Substitutions in a minibinder against a Succinivibrio CesT family protein

A tryptophan, following two phenylalanines in a loop, is the most distinctive residue of this site on the target, a Tir chaperone (CesT) family protein from Succinivibrio. A leucine-rich helix and several strands lie nearby. The binder has 72 residues and three helices.

Target sequence: MNTDYEAFSNLVKERFPDTVEGKSGVLSLIFDSISLSIVPVPADPTAVLFRLRVLDLTVLSRAGEFLLAALKGNFFWSGTDGATLSVGKDNMLYLTERRYLNEFPAAEYIESCFEDYARIVNDWRMRGQTYA

Starting binder: SRFFKRFGRGFDPKLMKEYLKELEKFIKDFEKMVKKGKIGNDKSKFKLIKAFAKAARKATEFKDAFFKARKN

This is the structural model for those sequences.
């Protein structure tokens, strides 16, 4: 079954009823104490972008050493399991990944995906504590 | 891992080798900045955040290239 963004969005809102839908169909929610955003990809209707807030880089005393580890994490795929650590305009560290919508034919696939991302985010949050 | 499964399909070895060379250079340059940067200096921290952001955009571009390199 081919999931489009509308079907995907409905599955998210049904499973996570506190989900907020904003302009252009962006979904925002809190999962496991993590701010999570879901962004449609206008240039590719078969894809979706996940974006999870990791931590505030500006509060780290040894930010350079932490960012070196993050840079290596992006280089060695096992550190992010295919996702990318990135920085927003707010100087926050984010975990981002573009996925195909057909990976999510039902809510349990979405839940598993969020749990996998949460493990990665929590791992990097814990790493960040050692550089605070 | 999920990334390795996607990584192995439709992958161009020359594109991968070129990206790894670029990323290794970024890592070495970043290490120099960290070692030479002064601890507790906000200007130093901001420069490192900007350098990381640039490297992260490159990593995203690399993944997007793999995403597009898959055959229909």
């Amino acid at each position: 079954m081919n999931t489009d963004y509308e079907a995907f969005s409905n599955l998210v809102k049904e499973r996570f009823p506190d989900t907020v839908e904003g302009k252009s169909g962006v979904l925002s929610l809190i999962f496991d104490s993590i701010s999570l955003s879901i962004v449609p990809v206008p240039a590719d209707p078969t894809a979706v972008l996940f974006r999870l807030r990791v931590l505030d880089l500006t509060v780290l005393s040894r930010a350079g050493e932490f960012l070196l580890a993050a840079l290596k994490g992006n280089f060695f795929w096992s550190g992010t399991d295919g996702a990318t650590l990135s920085v927003g305009k707010d100087n926050m560290l984010y975990l981002t990944e573009r996925r195909y919508l057909n990976e999510f034919p039902a809510a349990e696939y979405i839940e598993s995906c969020f749990e996998d991302y949460a493990r990665i985010v929590n791992d990097w949050r814990m790493r960040g504590q050692t550089y605070a | 891992s999920r990334f390795f499964k996607r990584f192995g399909r439709g992958f161009d070895p020359k594109l991968m080798k070129e990206y790894l060379k670029e990323l290794e250079k970024f890592i070495k340059d970043f290490e120099k900045m960290v070692k030479k940067g002064k601890i507790g200096n906000d200007k130093s921290k901001f420069k490192l955040i900007k350098a990381f952001a640039k490297a992260a955009r490159k990593a995203t571009e690399f993944k997007d290239a793999f995403f597009k390199a898959r055959k229909n």

All structures and binding effects here are computed and await experimental testing. Substitutions are always in the binder, and each mutant is made from and compared with the incumbent, the best design so far.

Once Leu20Gln + Ala56Asn is made, the predicted interaction with the target is severely undermined. Gln20 still rests on target Phe75, while Asn56 trades alanine's contact with target Ser86 for a hydrogen bond to target Asn74. Binder Phe52 loses target Leu93, suggesting that a larger, polar residue at 56 may unsettle nearby packing.

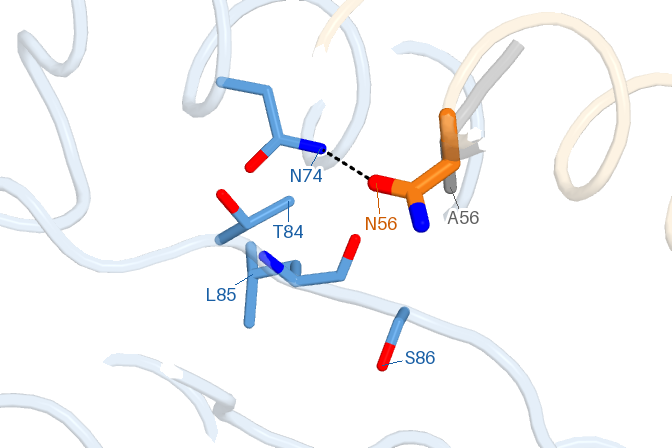
Ala56Asn beside target Asn74, Thr84, Leu85 and Ser86, with the old side chain gray, the new one orange and target residues blue. Throughout, dashed lines are the polar contacts of just the one model drawn; the text goes by what most predictions agree on, which may be fewer bonds.

Mutant Met16Ala + Ala59Ile leaves predicted binding essentially preserved. Shortening residue 16 removes its contact with target Trp77, while Ile59 reaches target Asn74, Trp77 and Thr84, where alanine only grazed Thr84. Gain and loss may cancel, and the starting design remains the incumbent.

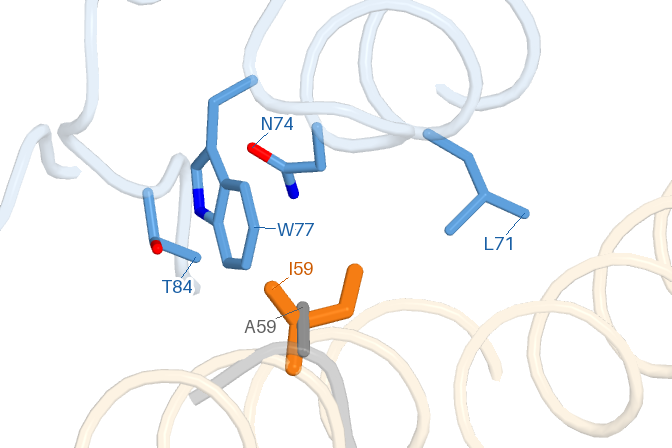
Ala59Ile with target Leu71, Asn74, Trp77 and Thr84.

Bearing Phe3Leu + Phe67Met, the binder is expected to bind with about the same strength. Residue 3 shifts from target Gly82 to Trp77 and Asp81, and Met67 gives up the phenylalanine's packing against target Arg98 and Tyr100. Neither ring appears essential, but the pair is not retained.

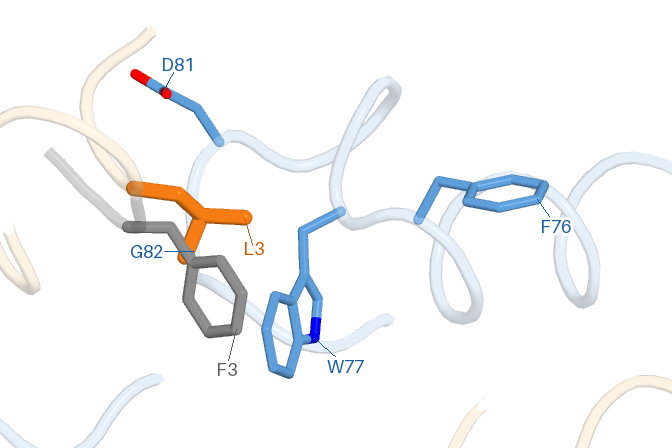
Phe3Leu with target Phe76, Trp77, Asp81 and Gly82.

Once Val34Ile + Lys45Arg is made, the modelled interaction is weakened. Ile34 adds target Leu68 to its contacts with Gly64 and Glu65. Binder Lys45 donated hydrogen bonds to the backbone of target Thr58 and Leu60, whereas Arg45 only brushes that region. The charge is conserved, so the broader guanidinium group may simply fit less well.

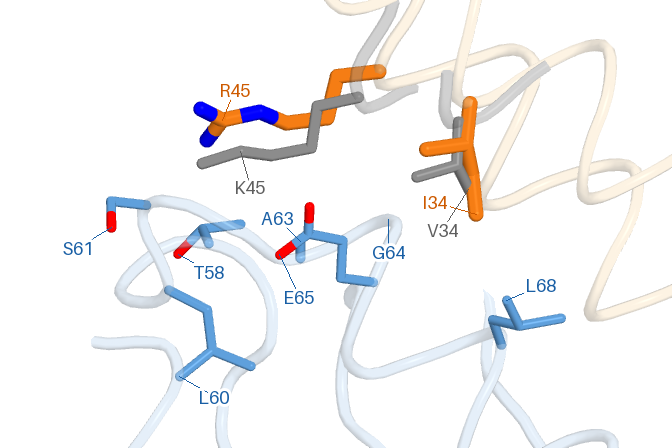
Lys45Arg and Val34Ile with target Thr58, Leu60, Ala63, Gly64, Glu65 and Leu68.

Mutant Phe30Ile + Ala53Val shows greatly diminished predicted binding, and no reliable complex emerges. In the incumbent, Phe30 of the second helix covers target Leu67, Leu68 and Leu71, and Ala53 of the third meets target Val87. Isoleucine could underfill the leucine patch, or valine could crowd the strand.

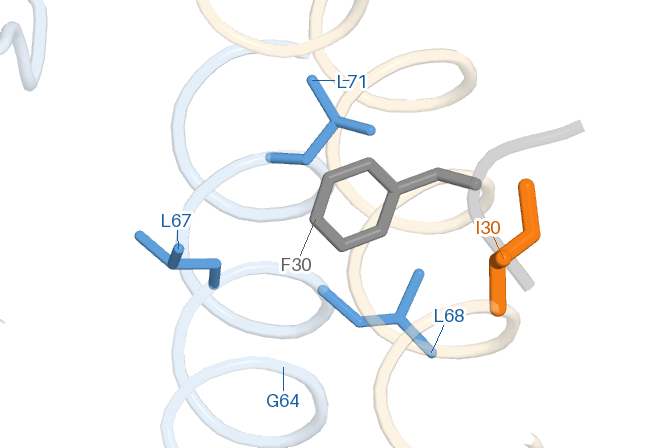
Phe30Ile, laid onto the earlier design's pose, with target Gly64, Leu67, Leu68 and Leu71.

Bearing Arg6Glu + Ser44Ala + Lys45Leu + Ile49Lys, the binder is predicted to bind less strongly. Glu6 forfeits the salt bridge to target Glu97, Leu45 cannot donate the lysine's hydrogen bonds, and residue 44 has no stable contact in either form. Lys49 leaves target Leu57 for Val87 and a hydrogen bond to Asn91, which apparently does not compensate.

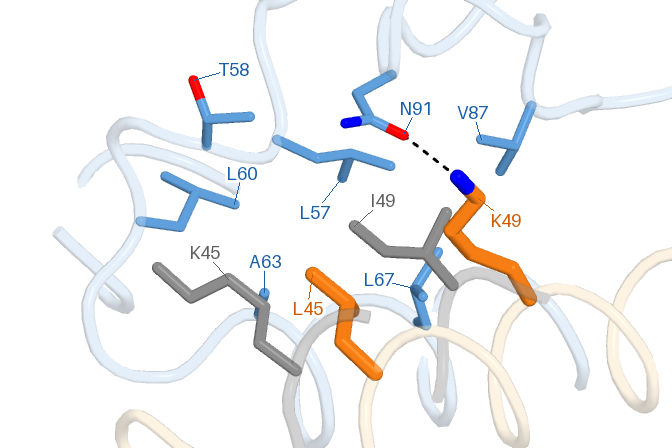
Ile49Lys and Lys45Leu with target Leu57, Thr58, Leu60, Val87 and Asn91.

Once Ile27Val + Phe52Val is made, the predicted interaction is severely undermined and the binder's placement becomes uncertain. Ile27 lay against target Leu71, Lys72 and Phe75. Phe52 filled a pocket between the target's helix (Leu67, Ala70, Leu71) and strands (Leu85, Ser86, Val87, Leu93), a space valine is probably too short to span.

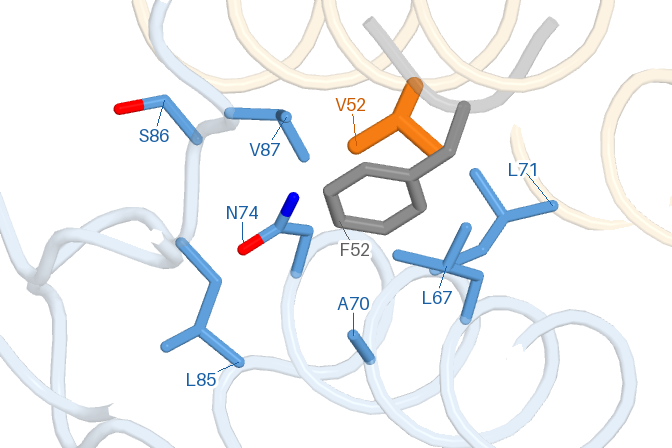
Phe52Val with target Leu67, Ala70, Leu71, Leu85 and Val87.

Mutant Ile49Leu + Ala56Ser has sharply diminished predicted binding. Leu49 moves from target Leu57 to Val87, and binder Lys45 loses its hydrogen bonds to the target backbone. Ser56 hydrogen-bonds to target Asn74 and the Leu85 backbone. As with asparagine, new polar contacts here accompany a poorer design, perhaps because they do not repay the cost of shedding water.

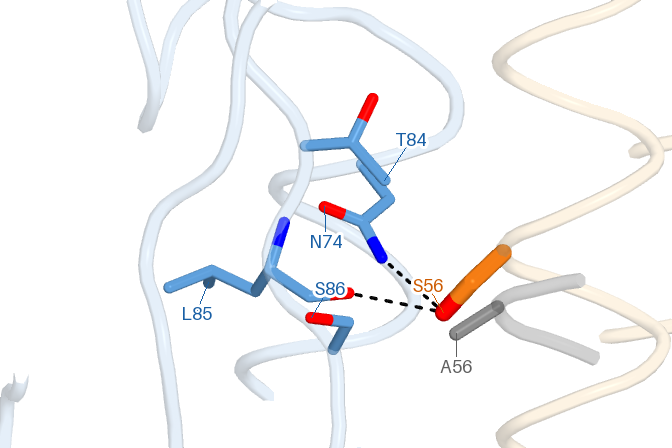
Ala56Ser with target Asn74, Thr84, Leu85 and Ser86.

Bearing Phe4Ala + Phe30Tyr + Ala53Met + Ala56Leu, the binder is expected to bind far less strongly and has no dependable placement. Phe4 had no stable target contact. Tyr30 would bring a hydroxyl to the target's leucines, and Met53 and Leu56 would add bulk where alanines meet target Val87 and Ser86. Crowding is a plausible cause.

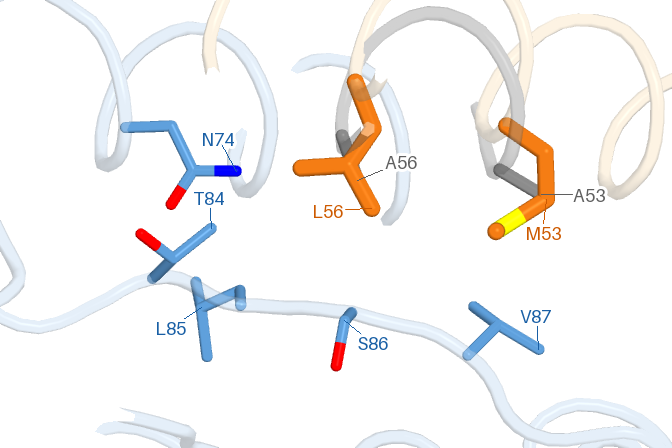
Ala56Leu and Ala53Met with target Asn74, Thr84, Leu85, Ser86 and Val87.

Once Phe30Leu + Phe52Ala is made, the modelled interaction is greatly weakened, with no well-defined complex. Both rings packed against target Leu67 and Leu71, so shrinking them together probably hollows out the hydrophobic center of the interface.

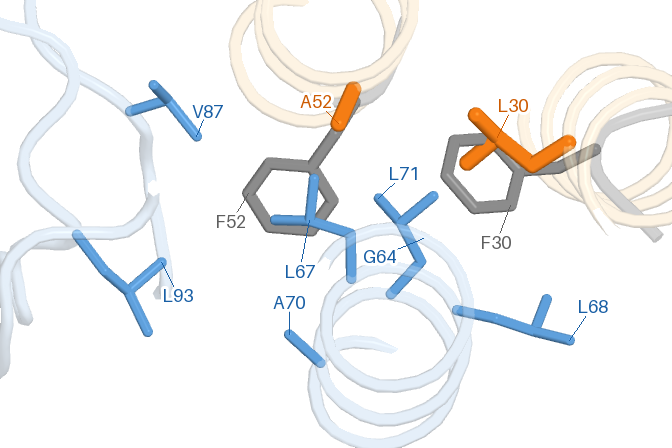
Phe52Ala and Phe30Leu with target Leu67, Leu68, Ala70, Leu71, Val87 and Leu93.

Mutant Tyr19Phe + Ala59Ile shows enhanced predicted binding and becomes the incumbent. Ile59 packs against target Asn74, while residue 19 has no stable target contact before or after. Binder Lys63 exchanges its salt bridge to target Glu97 for hydrogen bonds to Thr84 and the Ala83 backbone. Ile59 may fill spare room, but it gave no net gain alongside Met16Ala, so the credit belongs to the pair.

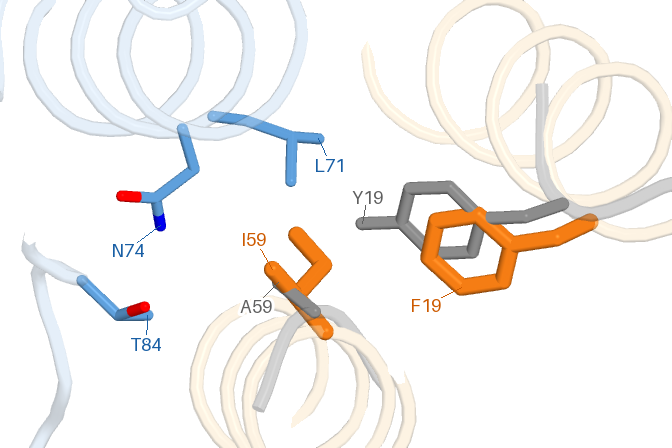
Ala59Ile and Tyr19Phe with target Leu71, Asn74 and Thr84.

Bearing Leu48Ile + Lys63Leu, the binder is predicted to bind much less strongly. Ile48 packs on target Gly64, which leucine only skimmed. Leu63 reaches target Trp77 but cannot hydrogen-bond to Ala83 or Thr84, suggesting that nonpolar contact is a poor replacement for the lysine's amino group.

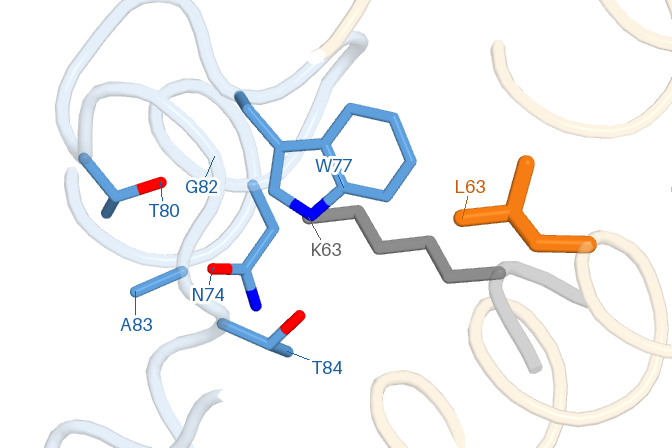
Lys63Leu with target Trp77, Gly82, Ala83 and Thr84.

Once Phe3Val + Arg6Thr + Phe30Tyr + Lys63Ile is made, the predicted interaction is severely undermined and no convincing arrangement is found. In the incumbent, Phe3 touches target Trp77 and Arg6 pairs with target Glu103. The mutant shortens both, adds a hydroxyl at the leucine patch and removes the amino group at 63. Any of these could contribute.

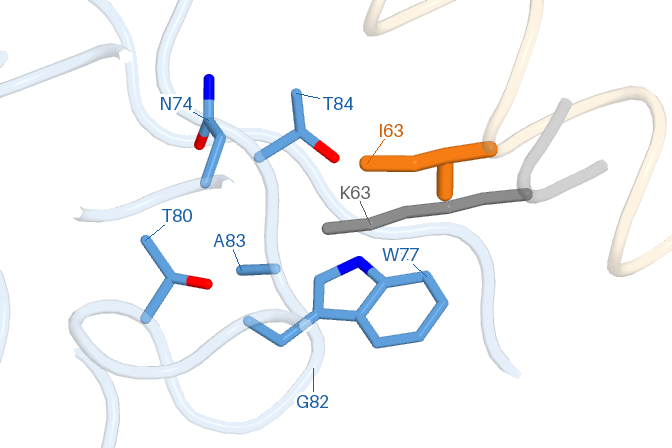
Lys63Ile with target Trp77, Gly82, Ala83 and Thr84.

Mutant Arg2Tyr + Phe3Val + Lys45His + Lys63Gln has greatly diminished predicted binding and cannot be placed reliably. Arg2 formed salt bridges to target Asp81 and Glu97, Phe3 met target Trp77, and both lysines hydrogen-bonded to the target backbone. Losing these long, positively charged side chains together probably strips away much of the polar anchoring.

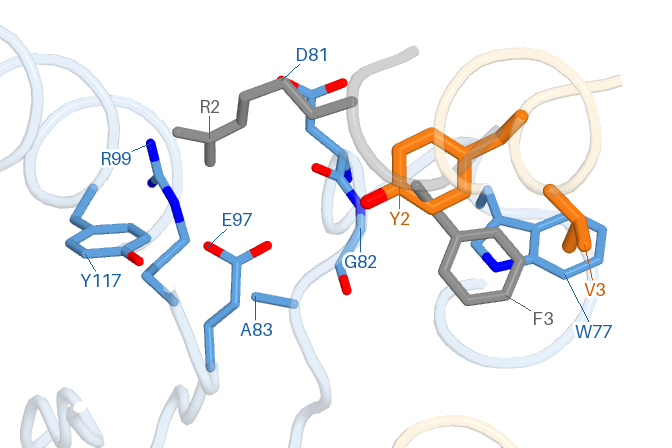
Arg2Tyr and Phe3Val, laid onto the earlier design's pose, with target Trp77, Asp81, Glu97 and Arg99.

Bearing Ser1Asn + Met16Ala + Leu20Thr + Lys71Arg, the binder is expected to bind more strongly, and all these substitutions pass into the new incumbent. Asn1 hydrogen-bonds to the backbone of target Phe76 and Trp77, where serine made only glancing contact. Thr20 stays on target Phe75, Ala16 grazes Phe76, and Arg71 gives up contacts with target Asp44, Thr46 and Tyr100. Binder Phe4 now meets target Phe76, and binder Phe19 meets both Phe76 and Trp77. Closer enclosure of this aromatic loop may explain the gain, though no substitution is isolated.

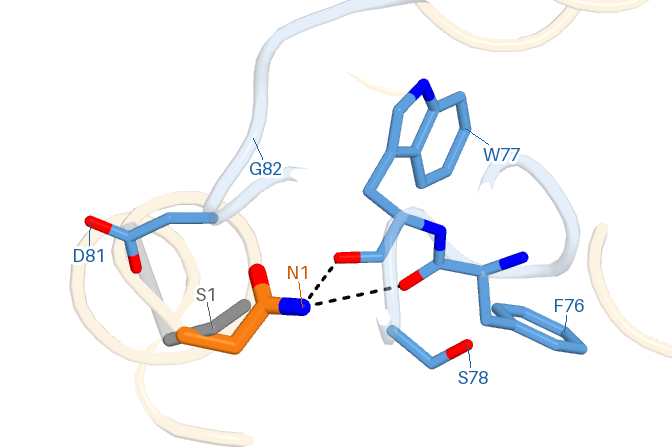
Ser1Asn with target Phe76, Trp77, Ser78 and Asp81.

Once Phe4Leu + Leu23His + Val34Ile + Lys45Leu is made, the predicted interaction is roughly preserved, and the incumbent stands. Leu4 loses target Phe76, and Leu45 loses the hydrogen bonds to target Thr58 and Leu60. His23 keeps target Phe75 and adds a hydrogen bond to the target Leu71 backbone, while Ile34 gains target Leu68. Lys45 thus appears dispensable in this setting, possibly because the gains offset its loss.

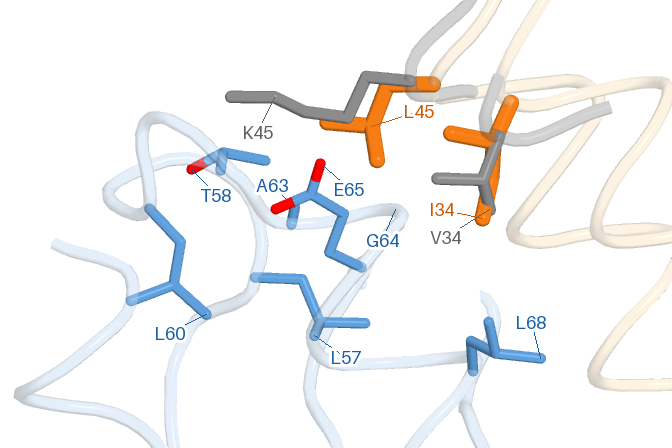
Lys45Leu and Val34Ile with target Thr58, Leu60, Ala63, Gly64, Glu65 and Leu68.

Mutant Arg2Ser + Val34Leu + Leu48Val + Phe52Ser shows sharply diminished predicted binding. Ser2 loses the salt bridges to target Asp81 and Glu97, and Ser52 retains only target Val87 from the pocket. Leu34 keeps target Gly64 and Glu65, and residue 48 remains marginal. The emptied pocket and lost charge pairing are the likelier causes.

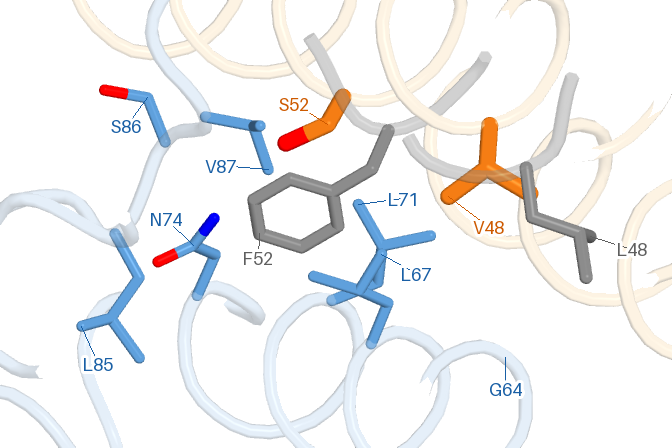
Phe52Ser and Leu48Val with target Gly64, Leu67, Leu71, Leu85 and Val87.

Bearing Glu31Gln + Leu48Glu + Ala56Lys + Lys63Val, the binder is predicted to bind far less strongly, without a trustworthy placement. Glu31 rested on target Leu68. The mutant would put a charge near target Leu67 and a long side chain against target Ser86, and would remove Lys63's bonds to target Gly82 and Glu97. These effects cannot be separated.

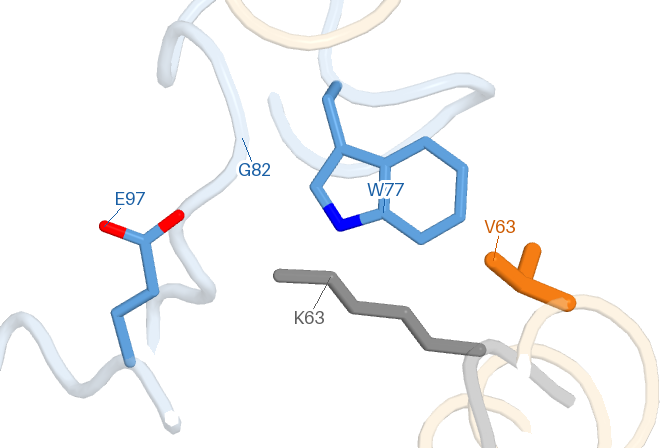
Lys63Val with target Trp77, Gly82 and Glu97.

Once Ile27Val + Phe62Tyr is made, the modelled interaction is about as strong as the incumbent's, and the pair is not adopted. Val27 keeps target Leu71 but loses Lys72 and Phe75, while residue 62 has no stable target contact in either form. This tolerance suggests that Phe52Val was the main liability when paired with Ile27Val, although the background differed.

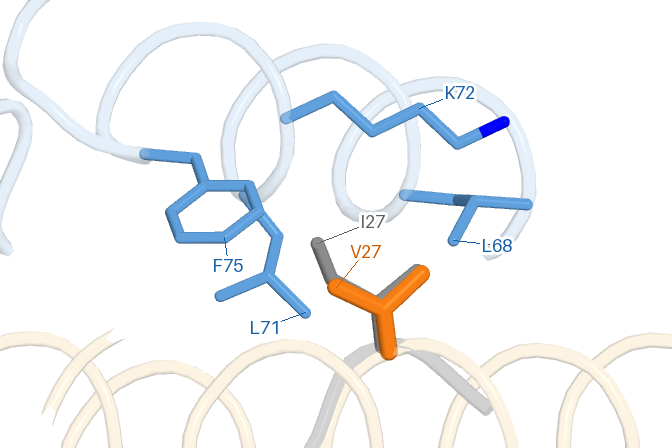
Ile27Val with target Leu68, Leu71, Lys72 and Phe75.

The best design overall carries Ser1Asn + Met16Ala + Tyr19Phe + Leu20Thr + Ala59Ile + Lys71Arg. It is predicted to bind far better than the starting design, and its interface is modelled with confidence.

Final binder: NRFFKRFGRGFDPKLAKEFTKELEKFIKDFEKMVKKGKIGNDKSKFKLIKAFAKAARKITEFKDAFFKARRN

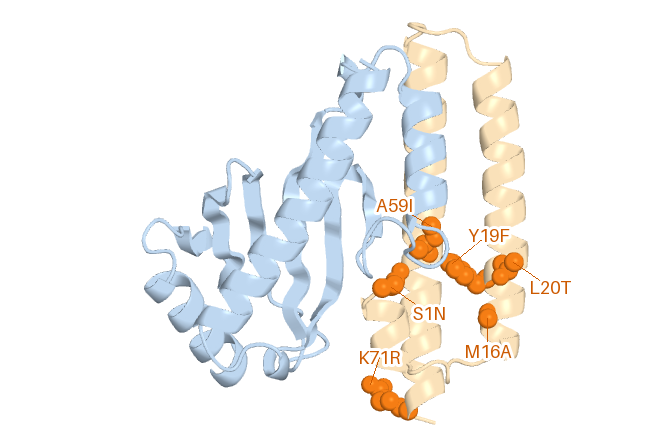
The final complex, with the target pale blue, the binder pale orange and side chains that differ from the start as orange spheres.

For this target, the predictions favor a hydrophobic center built from binder Phe52, in the pocket between helix and strands, and Phe30, on target Leu67, Leu68 and Leu71. They favor alanine at binder positions 53 and 56 against the strand, with Leu48 and Ile49 retained nearby. The target's Phe75, Phe76 and Trp77 loop appears best served by nonpolar packing from binder Phe19 and Ile59, with Asn1 bonding to its backbone. Long, positively charged side chains are favored at binder positions 2 and 63, near target Asp81, Gly82 and Glu97, while positions 27, 34 and 45 allow some variation.

The predictions argue against replacing either central phenylalanine, enlarging the alanines against the strand, making position 56 polar, or removing the charge at 2 or 63. Because every mutant combines substitutions, these preferences rest on recurring patterns and remain inferences.